# Fitting an antibody to the loops of a Rieske protein

How does an antibody grip a surface with almost no charged side chains? This site on an alphaproteobacterial Rieske (2Fe-2S) protein consists of loops and short strands rich in glycine, proline, histidine and nonpolar residues. A binder has to match its shape while finding hydrogen bonds among the backbone and a few polar side chains.

The target sequence: MSAAPAPGTVLGRLDALEDGKGKVMHGGPGGTFVVRSGDEAFAWRNLCPHAGMPLAMPDGRVLVHQGQNIVCPVHGASFDVRSGACTGGPAAGDELTAVPVDVVNGEIIVR

The starting antibody Fv: VH: QITLKESGPTLVKPTQTLTLTCTFSGFSLDTMGVGVSWIRQPPGKALEWLALIGYLDVKVNNPSLKSRLTVTKDTSKNQVVLTMTNMDPVDTATYYCARIDFEEGSDYWGQGTLVTVSS VL: DIQMTQSPSSLSTSVGDRVTITCRASQGINNQVAWYQQKPGKAPKLLIYEASKLHSGVASRFSGSGSGTDFTFTISSLQPEDVATYFCQQRWIIPLTFGQGTKLEIK

Modelled complex:
């Protein structure tokens, strides 16, 4: 698993994401993905807390149901886009590992 | 009692589209942590995972076949439908649907249906 | 795609013998391996999940071990009803690939 991006790292532009969608934006398959919600971005480590597998598809897409739930393509565990808390499946009580970011002048920047 | 059963044609000509229906009972695709997968097995060969559909409209296809596969569900009928386009003799196999338990894997399987693709 | 390579491809042994089947993943998959038994003309049956955990109702003579890339499935004392083909499957990254199988027979 890649190291978490350092504070100040630019992950990409917000407009590279459709509203309610997510994709890996840093560090490849073992890195960090971002989900867009309106004018906000939420970044998470690409690691399912239940079993440790990547949450993103091999092509880097992250499955997001109705802009609200990140869904593991292998096990179907779901996580809230904004909080990273498990919303369904055997990962109850677990949560995604956050990469805190801000959106500054349309850029997604690690705090 | 969890059961699954595959139904559809057993003989298909090359280039035709195969449509298979999985009818299941004893669980719902609205249940957190479960889904239905399609798996096939050519005679005497290894199992090949084809697709998954689960709760929250999770739909995942094997990338090697993704342009040929469509999977859908009808929750009111407890059914999942697999559509596979442009069938070829190499696609001859027994096709299974199985429940996927989120933690354990494919824990309940249908009996399978042999689909033969020949001219 | 993750390739799962089983060894041996076939095995013939006696009732009461210890049987060992191995599976190697082409990359690390932690413990995300399942083992299935398939008898002729039947659908596969799940035996082991997460490398070492027995599925409900599975006899205790079946066991599994391993992590990373190398996994082992064991029958501690072979019974006549264990004649089958055995498959491993990785559940780490789609597509959820299977090993080619090990055909187990009794001498």
């Amino acid at each position: 698993m890649s190291a978490a991006p350092a504070p100040g790292t630019v992950l990409g532009r917000l407009d590279a994401l459709e509203d309610g969608k997510g994709k890996v934006m840093h560090g490849g398959p073992g890195g960090t993905f971002v989900v867009r919600s309106g004018d906000e971005a939420f970044a998470w480590r690409n690691l399912c807390p239940h079993a440790g597998m990547p949450l993103a598809m091999p092509d880097g897409r992250v499955l997001v149901h109705q802009g609200q739930n990140i869904v593991c393509p292998v096990h179907g565990a779901s996580f809230d886009v904004r909080s990273g808390a498990c919303t369904g499946g055997p990962a109850a009580g677990d949560e995604l590992t956050a990469v805190p970011v801000d959106v500054v002048n349309g850029e997604i920047i690690v705090r | 009692q969890i059961t699954l059963k595959e139904s559809g044609p057993t003989l298909v000509k090359p280039t035709q589209t195969l449509t298979l229906t999985c009818t299941f009972s004893g669980f719902s695709l609205d249940t957190m942590g479960v889904g239905v997968s399609w798996i096939r097995q050519p005679p005497g060969k290894a199992l090949e995972w084809l697709a998954l559909i689960g709760y929250l409209d999770v739909k995942v296809n094997n990338p090697s076949l993704k342009s040929r596969l469509t999977v859908t569900k009808d929750t009111s009928k407890n059914q999942v439908v697999l559509t596979m386009t442009n069938m070829d003799p190499v696609d001859t196999a027994t096709y299974y649907c199985a429940r996927i338990d989120f933690e354990e894997g494919s824990d309940y399987w249908g009996q399978g249906t042999l689909v033969t693709v020949s001219s | 795609d993750i390739q799962m390579t089983q060894s041996p491809s076939s095995l013939s042994t006696s009732v009461g013998d210890r049987v060992t089947i191995t599976c190697r993943a082409s990359q690390g998959i932690n413990n995300q391996v399942a083992w299935y038994q398939q008898k002729p003309g039947k659908a596969p049956k799940l035996l082991i999940y997460e490398a070492s955990k027995l599925h409900s109702g599975v006899a205790s003579r079946f066991s599994g071990s391993g992590s990373g890339t190398d996994f082992t499935f064991t029958i501690s004392s072979l019974q006549p009803e264990d004649v089958a083909t055995y498959f491993c499957q990785q559940r780490w990254i789609i597509p959820l690939t299977f090993g080619q199988g090990t055909k187990l027979e009794i001498k």

Residues are numbered sequentially along each chain, with no antibody numbering scheme. All structures and binding effects here are computed predictions, not laboratory measurements. Each variant is made from and compared with the current lead, which at first is the starting design.

## What does heavy phenylalanine 102 to tyrosine do?

Predicted binding is reduced. Heavy Phe102, in CDR-H3, rests against the target's His75, Gly76, Gly89 and Pro90. Tyrosine adds a hydroxyl that may be hard to accommodate there, but the variant has no reliable bound structure to check this against.

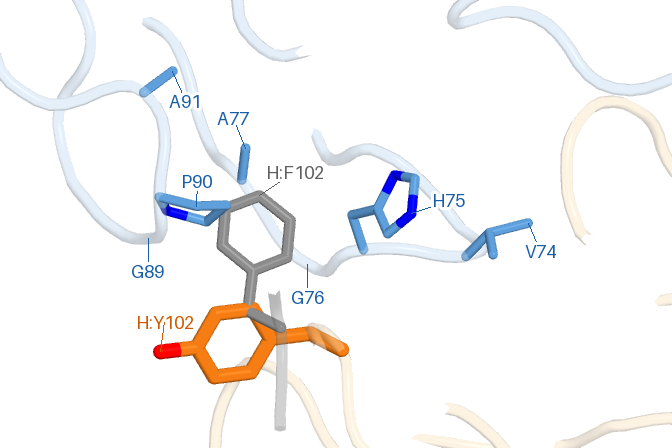
Heavy phenylalanine 102 to tyrosine, with the old side chain gray, the new one orange, and target residues including His75, Gly76 and Pro90 blue. These views use one predicted model apiece and draw its polar contacts as dashes; some don't hold up in repeat predictions, and the text doesn't count them.

## How does heavy tyrosine 55 to phenylalanine fare?

The variant is predicted to bind more weakly. In CDR-H2, heavy Tyr55 lies against target Gly76 and hydrogen-bonds to its backbone and to target Ser78. Phenylalanine keeps the ring without the hydroxyl, which suggests that the polar contacts matter, although the new binding geometry is uncertain.

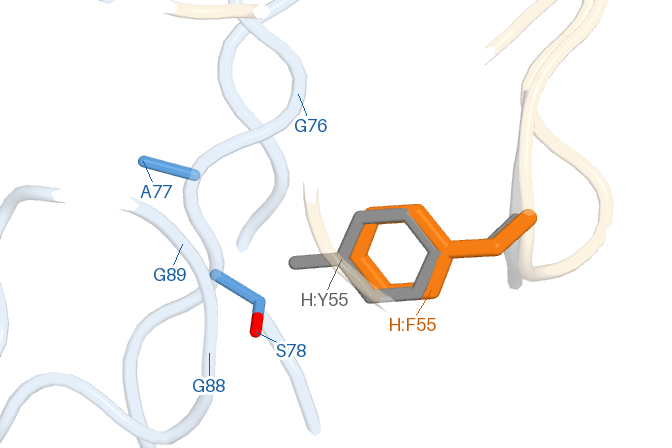
Heavy tyrosine 55 to phenylalanine, overlaid on the earlier pose beside target Gly76 and Ser78.

## What follows from light arginine 91 to asparagine?

Predicted affinity is lower. Light Arg91, in CDR-L3, hydrogen-bonds to target His75. Asparagine is also polar but may be too short to reach, though where it ends up is unclear.

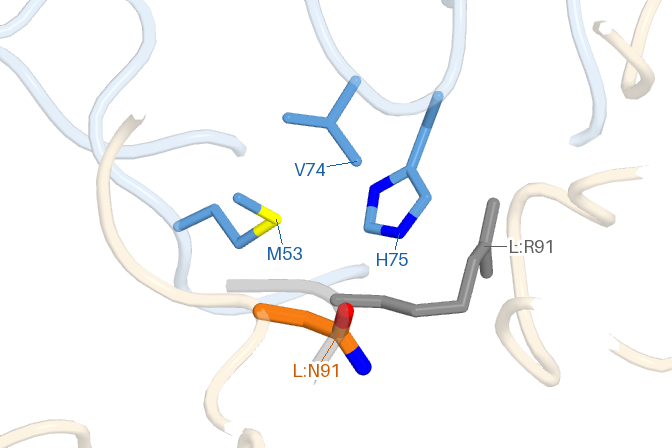
Light arginine 91 to asparagine, near target Met53, Val74 and His75.

## What about heavy leucine 56 to glutamine?

The modelled interface deteriorates. Heavy Leu56, in CDR-H2, touches target His65 and Asn69 and makes a backbone hydrogen bond to that histidine. The variant cannot be placed reliably, but a flexible, polar amide may pack less well here than leucine's branched hydrocarbon.

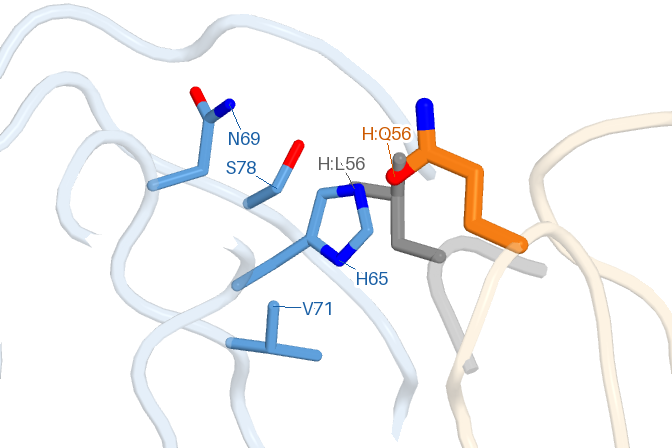
Heavy leucine 56 to glutamine, beside target His65 and Asn69.

## What do heavy tyrosine 55 to histidine and light tryptophan 92 to leucine do?

Together they reduce predicted binding. Histidine may not span heavy Tyr55's hydrogen bonds to target Gly76 and Ser78. Leucine offers less surface than light Trp92, which covers target Gly52, Met53 and Pro54 from CDR-L3. The new contacts are uncertain, and either edit could be responsible.

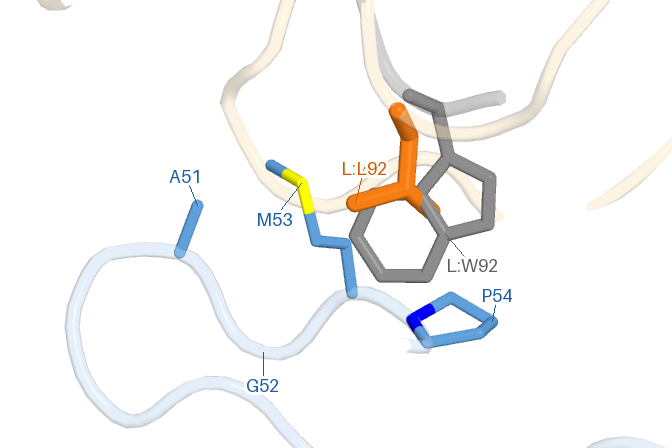
Light tryptophan 92 to leucine, with target Gly52, Met53 and Pro54.

## How do light arginine 91 to tyrosine and light isoleucine 94 to asparagine fare?

The pair is predicted to bind more weakly. A rigid ring replaces the flexible arginine that bonds to target His75, and an amide replaces the isoleucine lying against nonpolar target Met57 and Pro58. Both CDR-L3 edits are plausible mismatches, but no dependable structure emerges.

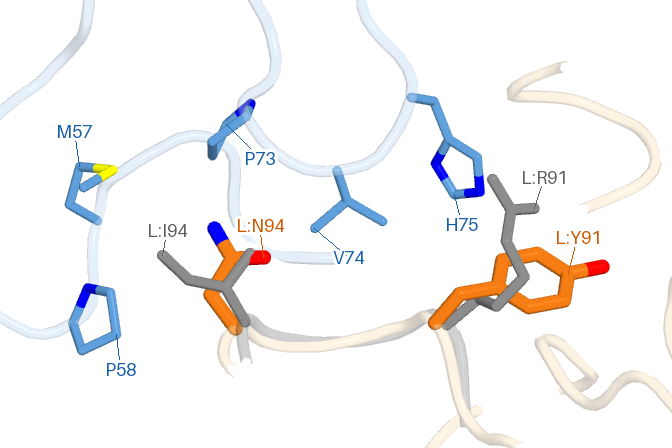
Light arginine 91 to tyrosine and isoleucine 94 to asparagine, overlaid on the earlier pose near target Met57, Pro58 and His75.

## What happens with light arginine 91 to isoleucine?

Predicted affinity drops. An isoleucine side chain cannot reproduce arginine's hydrogen bond to target His75. Its placement is unresolved, but the substitutions tried here suggest that the position benefits from length and polarity together.

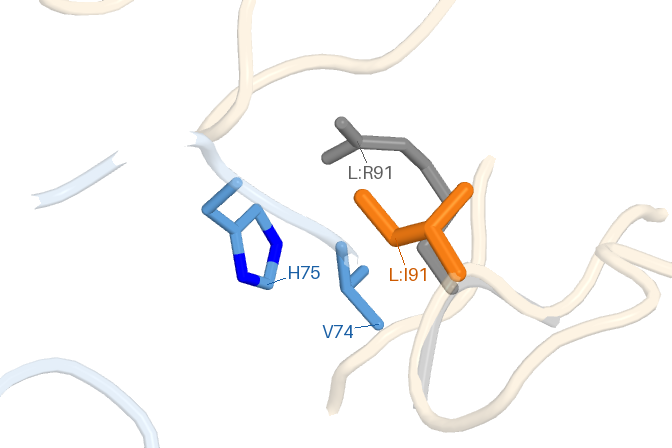
Light arginine 91 to isoleucine, superimposed on the earlier pose by target Val74 and His75.

## What does heavy phenylalanine 102 to glycine do?

Predicted binding is improved, and this variant becomes the current lead. The ring's packing against target His75, Gly76, Gly89 and Pro90 shrinks to glancing contact with His75 and Pro90, and light Arg91 loses its bond to that histidine. These losses do not explain the gain. Glycine may relieve crowding or let CDR-H3 bend more comfortably.

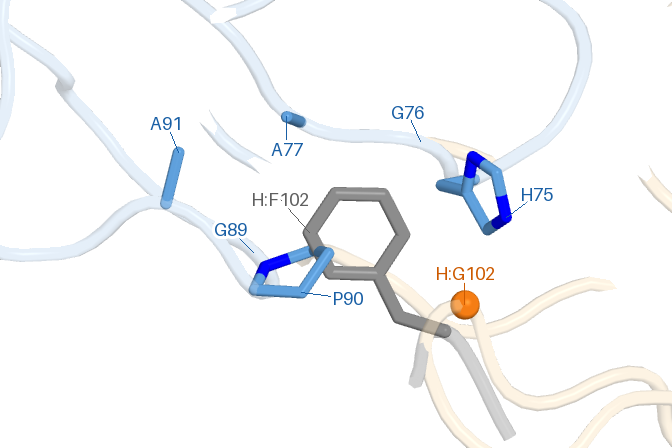
Heavy phenylalanine 102 to glycine, facing target His75, Gly76, Gly89 and Pro90.

## How does light leucine 96 to tryptophan fare?

The modelled interface deteriorates sharply. Light Leu96, in CDR-L3, only grazes target Val74, but slight contact need not mean spare room. The bulky indole may crowd the target or neighboring antibody residues, though no trustworthy pose is available to show it.

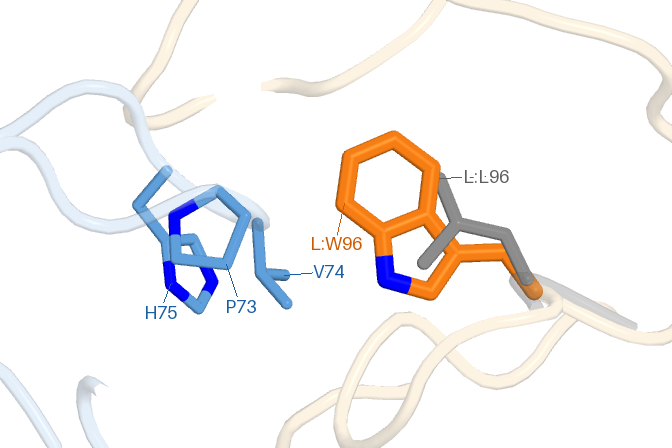
Light leucine 96 to tryptophan, overlaid on the earlier pose near target Pro73, Val74 and His75.

## What follows from heavy leucine 56 to phenylalanine and heavy glycine 102 to asparagine?

Predicted affinity is lower. Heavy Phe56 keeps leucine's contacts with target His65 and Asn69, adds Val71 and Ser78, and makes a backbone hydrogen bond to His65. Heavy Asn102 meets target His75 and Pro90 more fully than glycine, and both its backbone and light Arg91 bond to that histidine. The richer contacts leave the loss unexplained, a reminder that touching more does not guarantee a better fit.

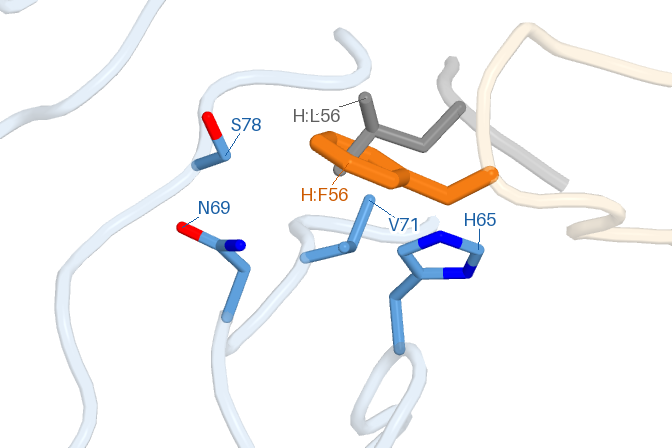
Heavy leucine 56 to phenylalanine, among target His65, Asn69, Val71 and Ser78.

## What about heavy tyrosine 55 to lysine with heavy glycine 102 to leucine?

Predicted binding is greatly reduced. Lysine puts a flexible, charged chain where a ring rests on target Gly76, while leucine restores bulk beside target His75 and Pro90. Either could be costly, and the bound arrangement is uncertain.

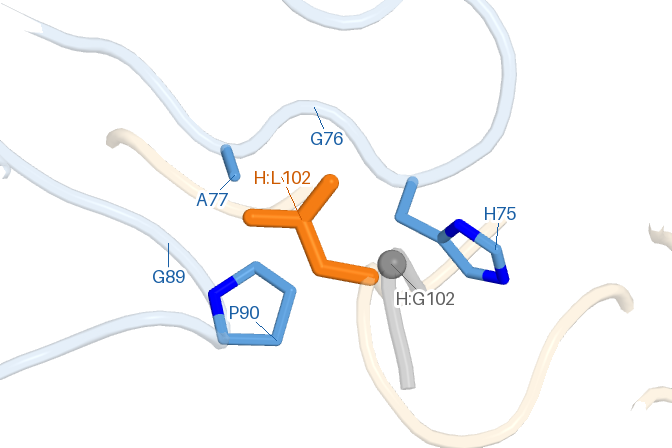
Heavy glycine 102 to leucine, superimposed on the earlier pose by target His75 and Pro90.

## What do heavy glycine 102 to glutamate and light isoleucine 93 to leucine do?

This variant is predicted to bind far more weakly. In the current lead, heavy Gly102 skims target His75 and Pro90, and light Ile93 in CDR-L3 brushes target Pro54 and Val74. Burying glutamate's charge could be expensive, but with paired edits and no reliable structure, that remains an inference.

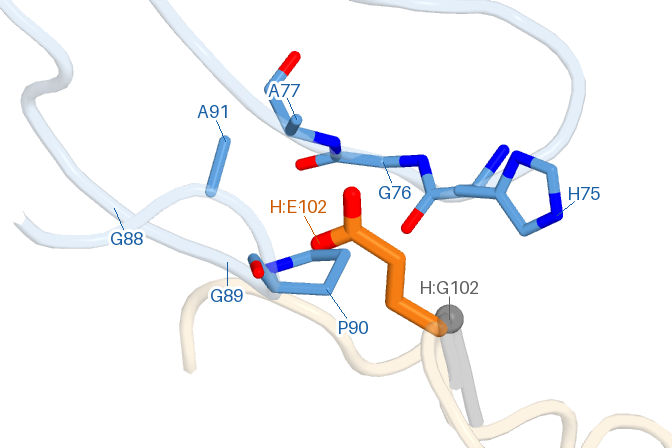
Heavy glycine 102 to glutamate, overlaid on the earlier pose near target His75, Gly89 and Pro90.

## How does heavy glycine 54 to tryptophan fare?

Predicted affinity is much higher, making this the current lead. Heavy Gly54, in CDR-H2, has no consistent target contact. Tryptophan spreads across target Pro73, Val74, His75 and Gly76 and hydrogen-bonds to the Pro73 backbone. Elsewhere, heavy Tyr55 regains its bond to target Ser78, and light Gln32 settles against target His75.

The indole probably suits this stretch because it combines a broad nonpolar face with an NH group that can pair with a backbone carbonyl.

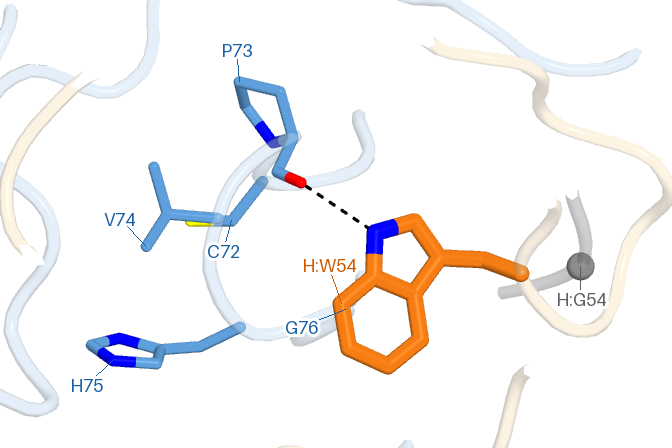
Heavy glycine 54 to tryptophan, alongside target Pro73, Val74, His75 and Gly76.

## What happens with heavy glycine 102 to isoleucine and light leucine 96 to isoleucine?

The modelled interface deteriorates. Where glycine makes only faint contact, heavy Ile102 presses against target His75, Gly76, Ala77, Gly89 and Pro90, and light Arg91 now touches His75 too. However, light Ile96 loses leucine's slight contact with target Val74, and heavy Trp54 no longer rests on target Pro73. Bulk in CDR-H3 may unsettle the tryptophan, though the light edit could also be responsible.

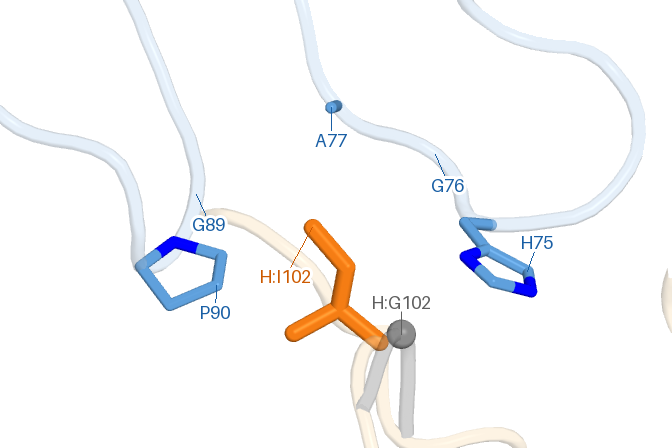
Heavy glycine 102 to isoleucine, facing target His75, Gly76, Ala77, Gly89 and Pro90.

## What does light isoleucine 94 to phenylalanine do?

Predicted binding falls steeply. Both side chains contact target Met57, Pro73 and Val74, but with phenylalanine present, heavy Val60 loses touch with that proline. The larger, flatter ring may wedge apart a region that isoleucine already fills.

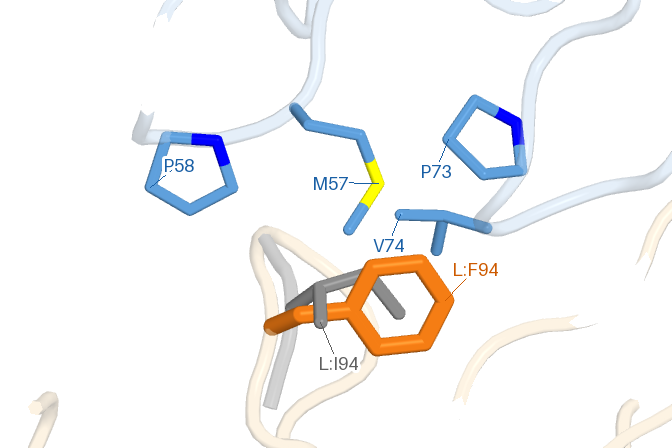
Light isoleucine 94 to phenylalanine, among target Met57, Pro58, Pro73 and Val74.

## What about heavy methionine 32 to serine with light isoleucine 93 to phenylalanine?

The variant is predicted to bind more tightly, and both edits join the current lead. In CDR-H1, heavy Ser32 trades methionine's contact with target Gly88 for a hydrogen bond to the target's Gly89 backbone. Light Phe93 keeps isoleucine's contact with target Pro58 and adds Pro54, while light Gln32 loses its packing against target His75.

A small hydroxyl suits exposed backbone, and aromatic rings often stack well on prolines. Either could explain the gain, since neither edit is tested alone.

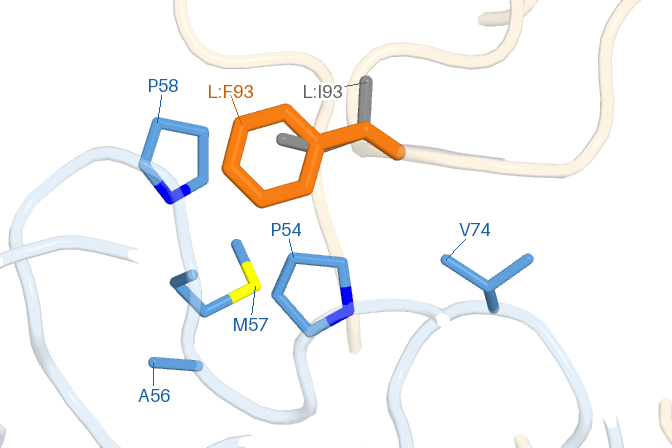
Light isoleucine 93 to phenylalanine, near target Pro54 and Pro58.

## What follows from heavy valine 58 to phenylalanine?

Predicted affinity is lower. Heavy Val58, in CDR-H2, sits against target Leu63 and Val71. Phenylalanine retains both and also reaches target Val64, so the contacts alone do not account for the decline.

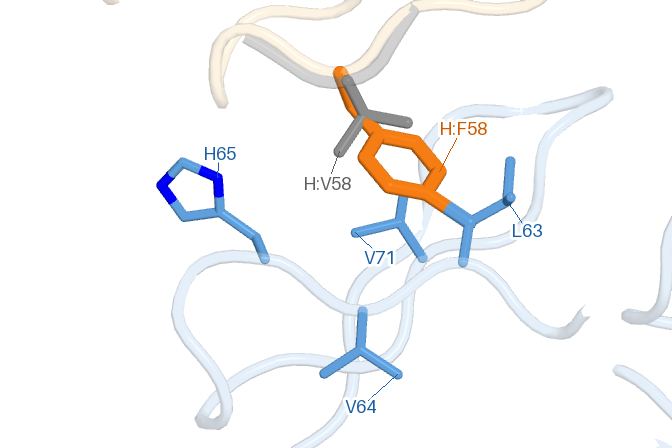
Heavy valine 58 to phenylalanine, beside target Leu63, Val64 and Val71.

## How do heavy leucine 56 to serine and light phenylalanine 93 to histidine fare?

Predicted binding is reduced. Heavy Ser56 keeps the backbone bond to target His65 but gives up leucine's packing against His65, Asn69 and Val71. Light His93 holds target Pro58 and loses Pro54. Heavy Tyr55 gains a bond to the target's Gly88 backbone and heavy Val58 reaches target His65, but these apparently do not offset the lost nonpolar surface.

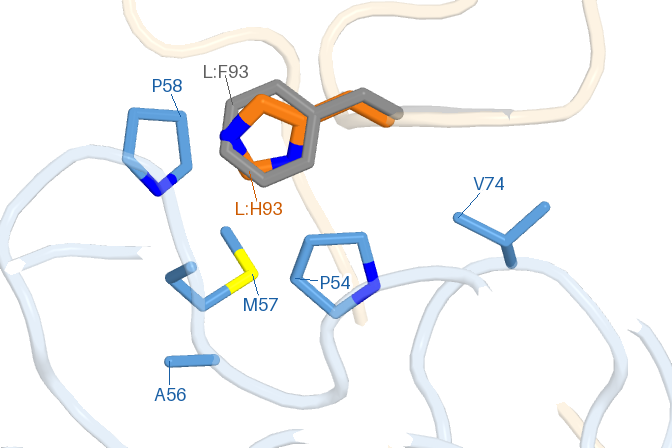
Light phenylalanine 93 to histidine, with target Pro54 and Pro58.

## The edits carried forward

The best design combines heavy methionine 32 to serine, heavy glycine 54 to tryptophan, heavy phenylalanine 102 to glycine and light isoleucine 93 to phenylalanine. It is predicted to bind far more tightly than the start, and its interface is modelled with confidence.

Its sequence: VH: QITLKESGPTLVKPTQTLTLTCTFSGFSLDTSGVGVSWIRQPPGKALEWLALIWYLDVKVNNPSLKSRLTVTKDTSKNQVVLTMTNMDPVDTATYYCARIDGEEGSDYWGQGTLVTVSS VL: DIQMTQSPSSLSTSVGDRVTITCRASQGINNQVAWYQQKPGKAPKLLIYEASKLHSGVASRFSGSGSGTDFTFTISSLQPEDVATYFCQQRWFIPLTFGQGTKLEIK

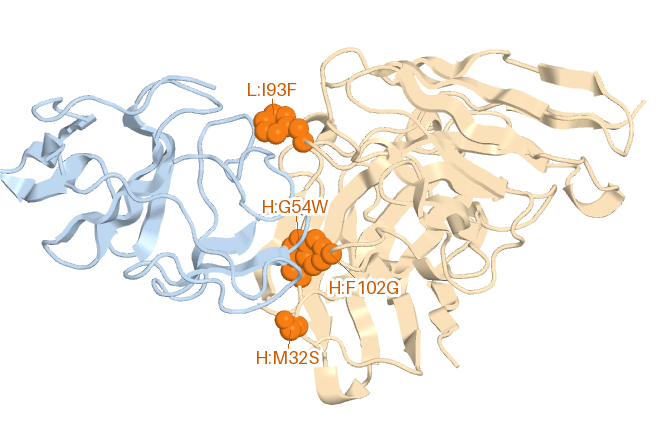
The whole final complex, with the target pale blue, the antibody pale orange, and side chains that differ from the start as orange spheres.

## What this target wants from a binder

The predictions favor aromatic side chains that also donate hydrogen bonds in CDR-H2: heavy Trp54 across target Pro73 to Gly76, and heavy Tyr55 at target Gly76 and Ser78. Moderately sized nonpolar residues support them, with heavy Leu56, Val58 and Val60 covering the patch around target Val71 and Pro73.

On the light chain, they favor keeping Trp92 and Ile94 against the target's methionine- and proline-rich loop, Leu96 beside target Val74, and the long, polar Arg91, which in the best design bonds to that valine's backbone. Light Asn30 and Gln32 add hydrogen bonds to target Ala51 and His75 respectively, though neither is varied. Heavy Ser32 and light Phe93 are favored as a pair.

Glycine is preferred at heavy 102, although most alternatives there come with a second edit. The predictions argue against large rings at heavy 58, light 94 and light 96, against polar replacements for heavy Leu56, and against removing the hydroxyl of heavy Tyr55. Added bulk pays most clearly at heavy 54, where a position with no steady contact gains both packing and a hydrogen bond to the target's backbone.